Side-Chain Changes in an Antibody Fv Against a DUF2283 Protein

The target is a DUF2283 domain-containing protein from Hyphomicrobiales.

Target sequence: MKTHYDPEADALYLRFADSTVAESEEVRPSVVFDFDAEGRIIAVEILDASEQLASGVHLRAFVAVAA

Starting Fv, with heavy (HC) and light (LC) chains each numbered sequentially: VH: QVQLVQSGAEVKKPGASVKVSCKASGYTPRAYYDHWVRQAPGQGLEWMGYIVSRTGNTKYAQNFQDRVTMTRDTSISTAYMELSRLRSDDTAVYYCARAPFAGDYYYAFDYWGQGTTVTVSS VL: DIVMSQSPSSLSASVGDRVTITCKSSQSVYNSNYDLNLLAWYQQKPGKSPKLLIYWGSNLASGVPDRFSGSGSGTDFTLTISSLQPEDFATYYCQQGESPITFGQGTKLEIK

Structure prediction before any mutation:
């Protein structure tokens, strides 16, 4: 699983599979799923991540070290 | 249909400002970087900067940093680029281009606006 | 800033020819966080916006004919048109995606 948080966009991306994205859908406000050609979930994008995620989630743990 | 539609052509005098708009439609509401790229007559492409659509955070190319302001209005899915203290060498076509934060097109521009011609002359 | 140098600056070719255009960057455009080369190729016809052809060095964009291909890594990249068609008359640009974004100076392809 590949993960990264972009503090500039305040968005968290969790990619579960390397398949090509065939379709994307906002399944609820500020949550977008990416699907493969067979309709299986391959990734999730969480927008406004600092405000949406539950207390105690450390978004900085998902930032790539050293920029 | 996915579209970026820009405001119309502008004719300006040196020292004035111009503000170009770029309205997006047909996109999944995910995080996007709205980039601005210009092209002087007979010249190549020059990156000016971006604004992150969701947060309003910006980054400007060094040679535009003191003259460019990028803003957006999320309620109408529109990004703006304003260039001040215009000079004749700012005459160019100005493009917006949108890149997603994530997915399959990191920092590649899969869709561009039609361009806005800005002419700066005495 | 990463400087992108394209070669040649212009060329003329006939329909059916194999055409190659190269792009060299002043430093690597490989991004280890994504395990990808952040390199794209665009086609621009007179009076039109650029059109994405290739992303991440070698991936063909949607709707682009398979006669277009990209190759290379790190600092050296090539766009190939395997059998030139009349509609391929255009200027071609490479672009690196590291910040700040920079473009090559362009290659004008003329059809004989």
């Amino acid at each position: 699983m590949k993960t990264h948080y972009d503090p500039e966009a305040d968005a968290l991306y969790l990619r579960f599979a390397d398949s090509t994205v065939a379709e994307s859908e906002e399944v609820r406000p500020s949550v977008v799923f990416d699907f493969d050609a067979e309709g299986r979930i391959i990734a999730v994008e969480i927008l406004d991540a600092s405000e949406q995620l539950a207390s105690g989630v450390h978004l900085r743990a998902f930032v790539a070290v050293a920029a | 249909q996915v579209q970026l539609v820009q405001s119309g052509a502008e004719v300006k005098k040196p020292g004035a400002s111009v503000k170009v708009s770029c309205k997006a439609s047909g996109y999944t509401p995910r995080a996007y970087y709205d980039h601005w790229v210009r092209q002087a007559p007979g010249q190549g492409l020059e990156w000016m900067g971006y604004i992150v659509s969701r947060t309003g955070n910006t980054k400007y190319a060094q040679n535009f940093q003191d003259r460019v302001t990028m803003t957006r209005d999320t309620s109408i899915s529109t990004a703006y680029m304003e260039l001040s203290r215009l000079r004749s060498d700012d005459t160019a076509v100005y493009y917006c281009a949108r890149a997603p934060f994530a997915g399959d097109y990191y920092y590649a521009f899969d869709y561009w606006g039609q361009g806005t011609t800005v002419t700066v002359s005495s | 800033d990463i400087v992108m140098s394209q070669s040649p600056s212009s060329l003329s070719a006939s329909v059916g020819d194999r055409v190659t255009i190269t792009c060299k960057s002043s430093q690597s455009v490989y991004n280890s966080n994504y395990d990808l080369n952040l390199l794209a190729w665009y086609q621009q016809k007179p009076g039109k916006s650029p059109k994405l052809l290739i992303y991440w060095g070698s991936n063909l964009a949607s709707g682009v004919p398979d006669r277009f291909s990209g190759s290379g890594s790190g600092t050296d990249f090539t766009l190939t048109i395997s059998s030139l068609q009349p509609e391929d008359f255009a200027t071609y640009y490479c672009q690196q995606g590291e910040s700040p974004i920079t473009f090559g100076q362009g290659t004008k392809l003329e059809i004989k």

All structures and outcomes here are computed predictions, unverified by experiment.

The first variant combines HC Arg30→Gln and HC Tyr106→Thr. The arginine, in CDR-H1, forms salt bridges with target Asp34 and Glu45, hydrogen-bonds to Ser24 and rests on Val32; the tyrosine, in CDR-H3, grazes target His4. The variant ranks far lower, and the start remains the working design. No reliable pose emerges. Losing the positive charge beside two carboxylates is a plausible cause, although the mutations cannot be separated.

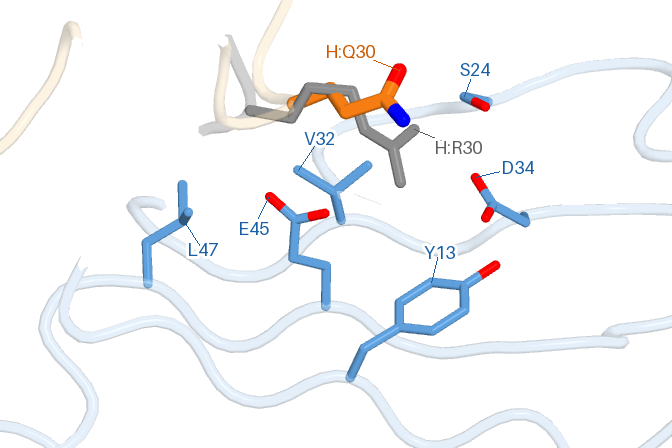
HC Arg30→Gln laid onto the earlier pose near target Ser24, Asp34 and Glu45, with the old side chain gray, the new one orange and target residues blue. These views use one predicted model apiece and draw its polar contacts as dashes; the description keeps to bonds found in a majority of the models.

HC Thr28→Ala and LC Asn33→Met alter a CDR-H1 residue lying against target Val32 and a CDR-L1 residue brushing target Ala64. The ranking is essentially unchanged, and neither is kept. The methionine lies against target His4 and Ala64, while the alanine only grazes Ser24 and HC Arg30 loses its Val32 contact. Gains and losses may cancel.

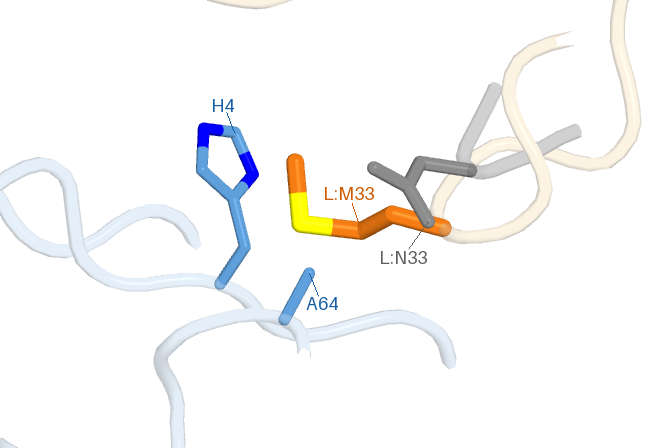
LC Asn33→Met beside target His4 and Ala64.

LC Leu38→Trp in CDR-L1 and LC Glu98→Tyr in CDR-L3 replace residues with no steady target contact. The modelled interface improves, and both enter the working design. Both rings meet target Val65. In CDR-H3, HC Phe101 gains contact with target Leu12 and a backbone hydrogen bond to His4, and the HC Gly103 backbone bonds to target Tyr13. The pair may help seat that loop, but neither mutation can be credited alone.

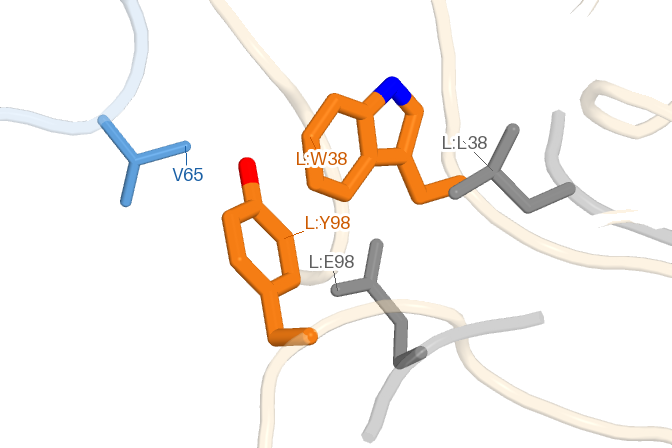
LC Glu98→Tyr and LC Leu38→Trp with target Val65.

LC Gly97→Ser adds a small side chain at a CDR-L3 position that makes no lasting contact. The calculation disfavors it, so glycine stays. The serine does not engage the target either, and HC Tyr107 gains a hydrogen bond to target Asp6. These contacts do not explain the decline.

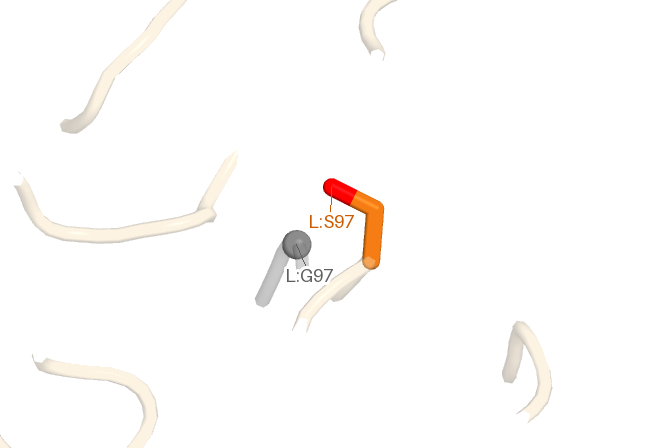
LC Gly97→Ser, with no target residue close enough to draw.

HC Arg54→Leu changes a CDR-H2 residue that leans on target Leu47 and forms a salt bridge with Asp48. The variant is far inferior by the score and is dropped. The model cannot place it with confidence. Leucine is hydrophobic enough to suit Leu47 but cannot pair with a carboxylate, which suggests that charge and reach matter here.

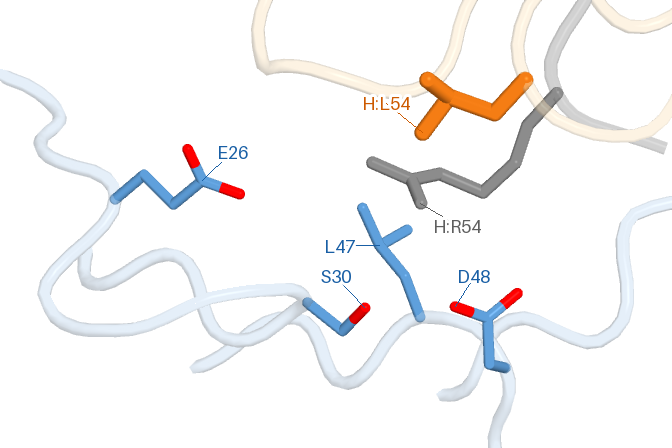
HC Arg54→Leu laid onto the earlier pose near target Glu26, Ser30, Leu47 and Asp48.

The next variant pairs HC Tyr33→Phe with LC Tyr34→Gly. The HC tyrosine hydrogen-bonds to target Asp6; the LC tyrosine bonds to target His4 and lies against both His4 and Ala64. The variant is predicted to bind more weakly and is set aside. In a shifted pose, the phenylalanine touches target Ala9 and the glycine scarcely reaches Lys2. Either lost hydrogen bond, or the missing LC ring, could be responsible.

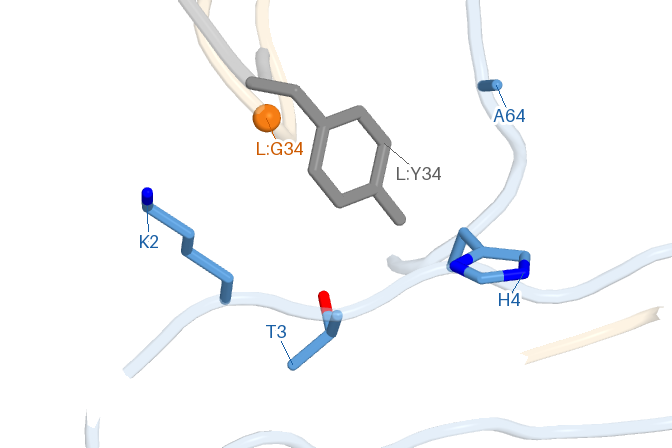
LC Tyr34→Gly near target Lys2, Thr3, His4 and Ala64.

HC Arg30→His and LC Tyr34→Phe replace the arginine bridging target Asp34 and Glu45 and the tyrosine bonded to target His4. The modelled interface deteriorates sharply, and neither is retained. Histidine hydrogen-bonds to target Ser24 and Glu45 but forms no salt bridge, while phenylalanine touches Lys2, His4 and Tyr13 without a hydrogen bond. The pose shifts, and HC Arg54 trades target Asp48 for Glu26. A short, mostly neutral histidine probably serves the acidic patch poorly, though the lost hydroxyl may contribute.

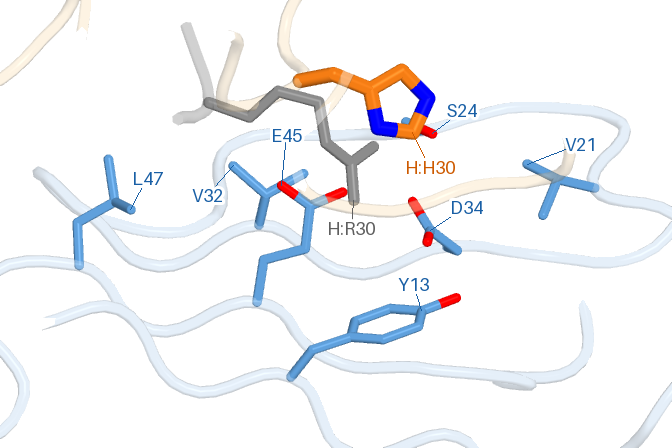
HC Arg30→His among target Ser24, Val32, Asp34 and Glu45.

HC Arg30→Phe and HC Phe101→Arg exchange a charge and a ring. The arginine pairs with target Asp34 and Glu45, and the phenylalanine nestles among target His4, Tyr5, Asp6, Ala11, Leu12, Tyr13 and Glu45. The exchange is strongly disfavored by the calculation and is discarded. The binder moves, with the new ring against target Ser24, Glu26 and Val32 and the new arginine just reaching Tyr13. Losing both salt bridges and extensive packing is the likely cost.

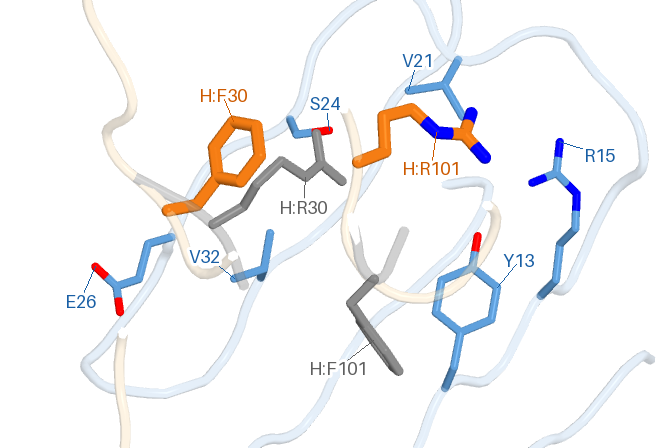
HC Phe101→Arg and HC Arg30→Phe near target Tyr13, Ser24, Glu26 and Val32, with the old binder laid onto the new pose.

HC Pro29→Leu and HC Phe101→Tyr change a proline touching target Glu26 and the same well-surrounded ring. This variant ranks far lower and is not kept. It has no dependable pose. The added hydroxyl may fit badly in a snug site, or CDR-H1 may need the rigidity of proline.

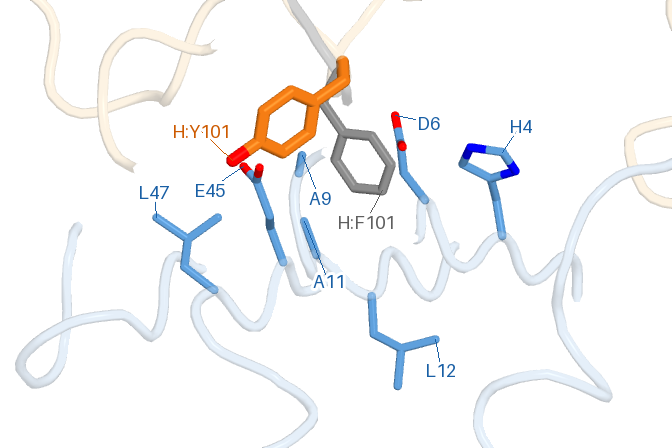
HC Phe101→Tyr among target His4, Asp6, Ala11, Leu12 and Glu45.

HC Ala102→Ser adds a hydroxyl to a CDR-H3 residue resting on target Tyr13. The variant is predicted to bind much more weakly and is rejected. Serine keeps that contact and adds a hydrogen bond to target Glu45, so the contacts alone do not explain the result. There may be little room for a larger, polar group.

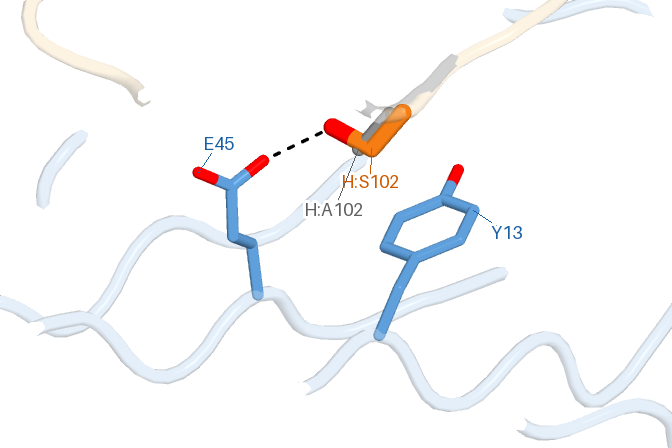
HC Ala102→Ser with target Tyr13 and Glu45.

HC Asp104→Gly removes a CDR-H3 side chain that forms a salt bridge with target Arg15, touches Thr20 and Val21, and hydrogen-bonds to the Val21 backbone. The result is far inferior by the score, so aspartate stays. No trustworthy pose is found. The carboxylate probably anchors the loop, and glycine may also loosen it.

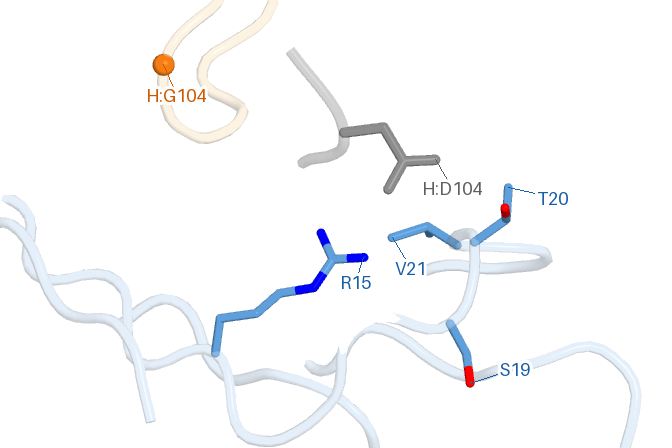
HC Asp104→Gly laid onto the earlier pose near target Arg15, Thr20 and Val21.

HC Ala31→Val enlarges a CDR-H1 residue whose backbone bonds to target Glu45. The calculation has no clear preference, and alanine is retained. Valine preserves the bond and adds contacts with target Ala11 and Leu47. The backbone interaction, available to both residues, may be what counts.

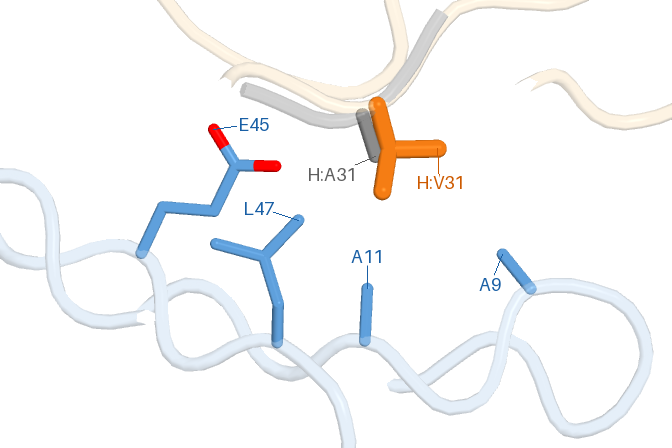
HC Ala31→Val near target Ala11, Glu45 and Leu47.

HC Ala102→Gly removes the methyl group at the position touching target Tyr13. This variant ranks higher and becomes the working design. Glycine gives up that contact and makes a backbone hydrogen bond to target Glu45. Since serine also bonded to Glu45 yet fared badly, the benefit probably comes from a closer approach or a backbone shape that side chains hinder.

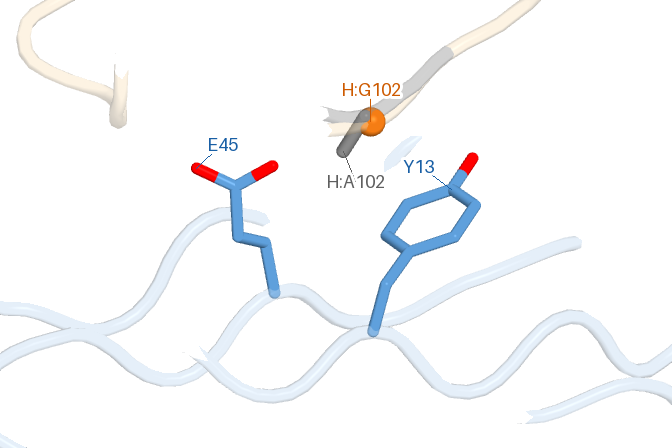
HC Ala102→Gly with target Tyr13 and Glu45.

HC Tyr106→Met comes with the reversion LC Trp38→Leu. In the working design the tyrosine lies against target His4, and the tryptophan no longer holds a steady contact. The variant is favored by the calculation, and both mutations are carried forward. Methionine settles on target Tyr13, leucine makes no lasting contact, and LC Tyr34 gains target Thr3 and Tyr13, although HC Phe101 loses Tyr5. A flexible methionine may let its neighbors fit better, but the reversion could also contribute.

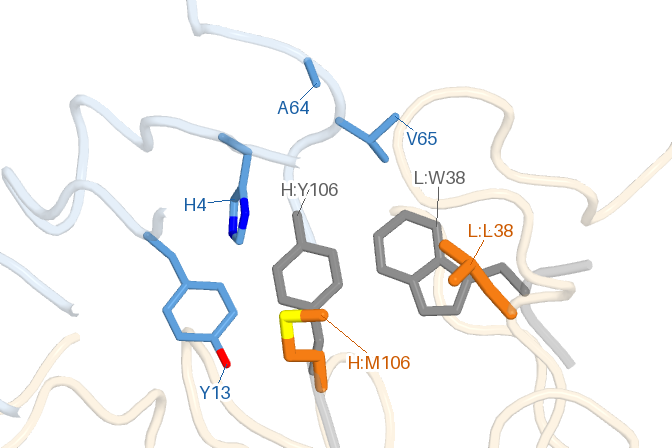
HC Tyr106→Met and LC Trp38→Leu near target His4, Tyr13, Ala64 and Val65.

HC Gly103→Phe and HC Tyr107→Leu alter a glycine whose backbone bonds to target Tyr13 and a tyrosine touching target Ala67. The pair is predicted to bind far more weakly and is dropped. Its placement is uncertain. A bulky ring may crowd CDR-H3 where the backbone meets the target, though the leucine's share is unknown.

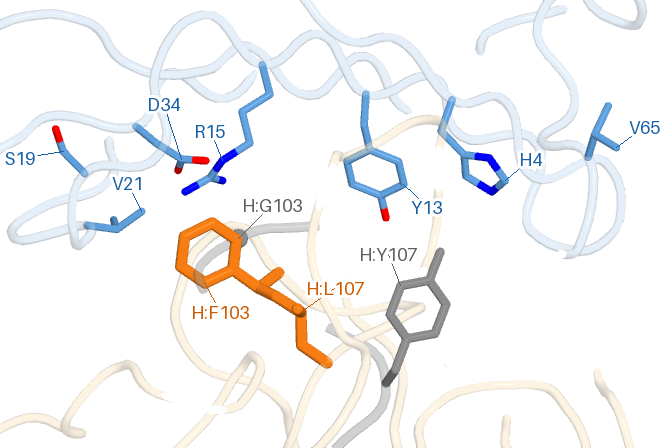
HC Gly103→Phe and HC Tyr107→Leu near target His4, Tyr13, Arg15 and Val65.

HC Tyr107→Glu replaces the ring on target Ala67, and LC Tyr34→Phe alters a residue that now spans target Lys2, Thr3, His4 and Tyr13, bonding to Lys2 and His4. The modelled interface deteriorates greatly, and the working design stands. Glutamate hydrogen-bonds to target His4, while phenylalanine keeps the packing but neither bond. The pose shifts, and HC Arg54 loses its bond to target Ser30. Both variants containing LC Phe34 fare badly, which hints that the hydroxyl matters, but neither isolates it.

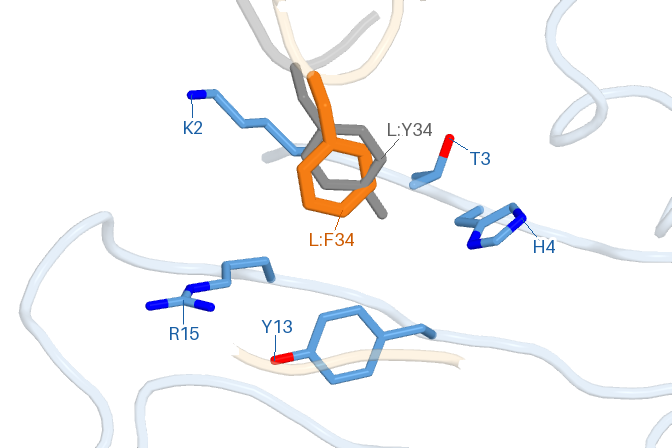
LC Tyr34→Phe among target Lys2, Thr3, His4, Tyr13 and Arg15.

HC Val52→Ile and LC Asn33→Gln each add one carbon. The valine, in CDR-H2, contacts target Glu8 and Ala9, and the asparagine bonds to the backbone of target Thr3. The variant ranks about level and is not adopted. Isoleucine keeps the same partners, while glutamate bonds instead to the backbone of target Val63 and Val65 and touches Ala64, apparently an even trade.

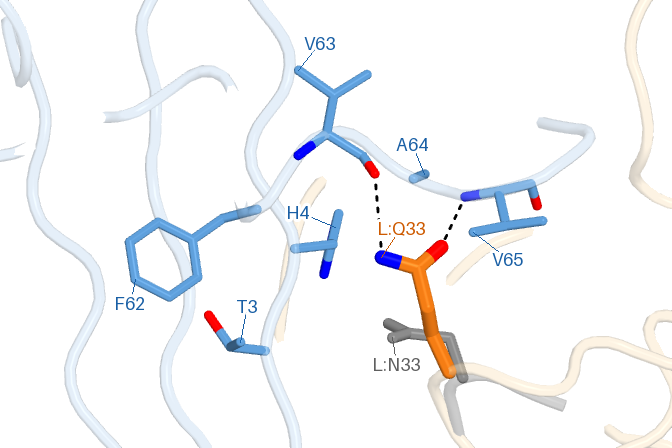
LC Asn33→Gln near target Thr3, Val63, Ala64 and Val65.

The best design overall carries HC Ala102→Gly, HC Tyr106→Met and LC Glu98→Tyr. It ranks far higher than the start, and its interface is predicted with confidence.

Final sequence: VH: QVQLVQSGAEVKKPGASVKVSCKASGYTPRAYYDHWVRQAPGQGLEWMGYIVSRTGNTKYAQNFQDRVTMTRDTSISTAYMELSRLRSDDTAVYYCARAPFGGDYMYAFDYWGQGTTVTVSS VL: DIVMSQSPSSLSASVGDRVTITCKSSQSVYNSNYDLNLLAWYQQKPGKSPKLLIYWGSNLASGVPDRFSGSGSGTDFTLTISSLQPEDFATYYCQQGYSPITFGQGTKLEIK

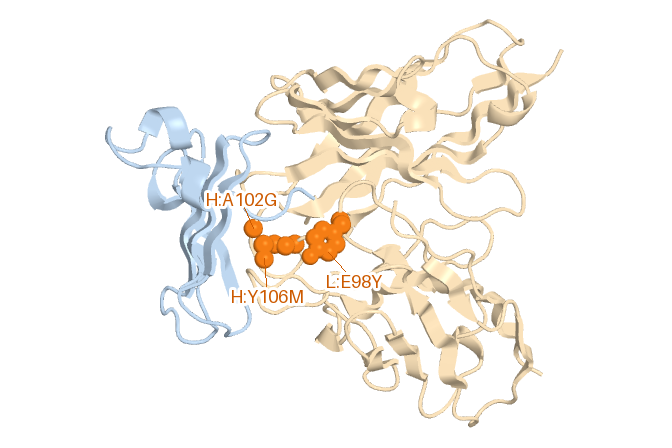
The final complex, with the target pale blue, the binder pale orange and side chains that differ from the start as orange spheres.

Against this target, the predictions favor three charged anchors: HC Arg30 for target Asp34 and Glu45, HC Arg54 for target Asp48, and HC Asp104 for target Arg15. The evidence for HC Arg30 comes only from paired mutations. They also favor a CDR-H3 lying close against the target's strands, with phenylalanine at HC 101 and glycines at HC 102 and 103 bonding through their backbones to target Glu45 and Tyr13. Tyrosines at HC 33 and LC 34 supply hydrogen bonds to target Asp6 and His4. HC Met106 and LC Tyr98 each belong to a favored pair, though the latter has no steady contact in the final model.

The substitutions tried at HC 28, 31 and 52 and LC 33 appear tolerated without gain. The calculations argue against neutralizing the anchors, enlarging HC 102 and, less certainly, altering HC Phe101 or HC Gly103 or removing those two tyrosine hydroxyls.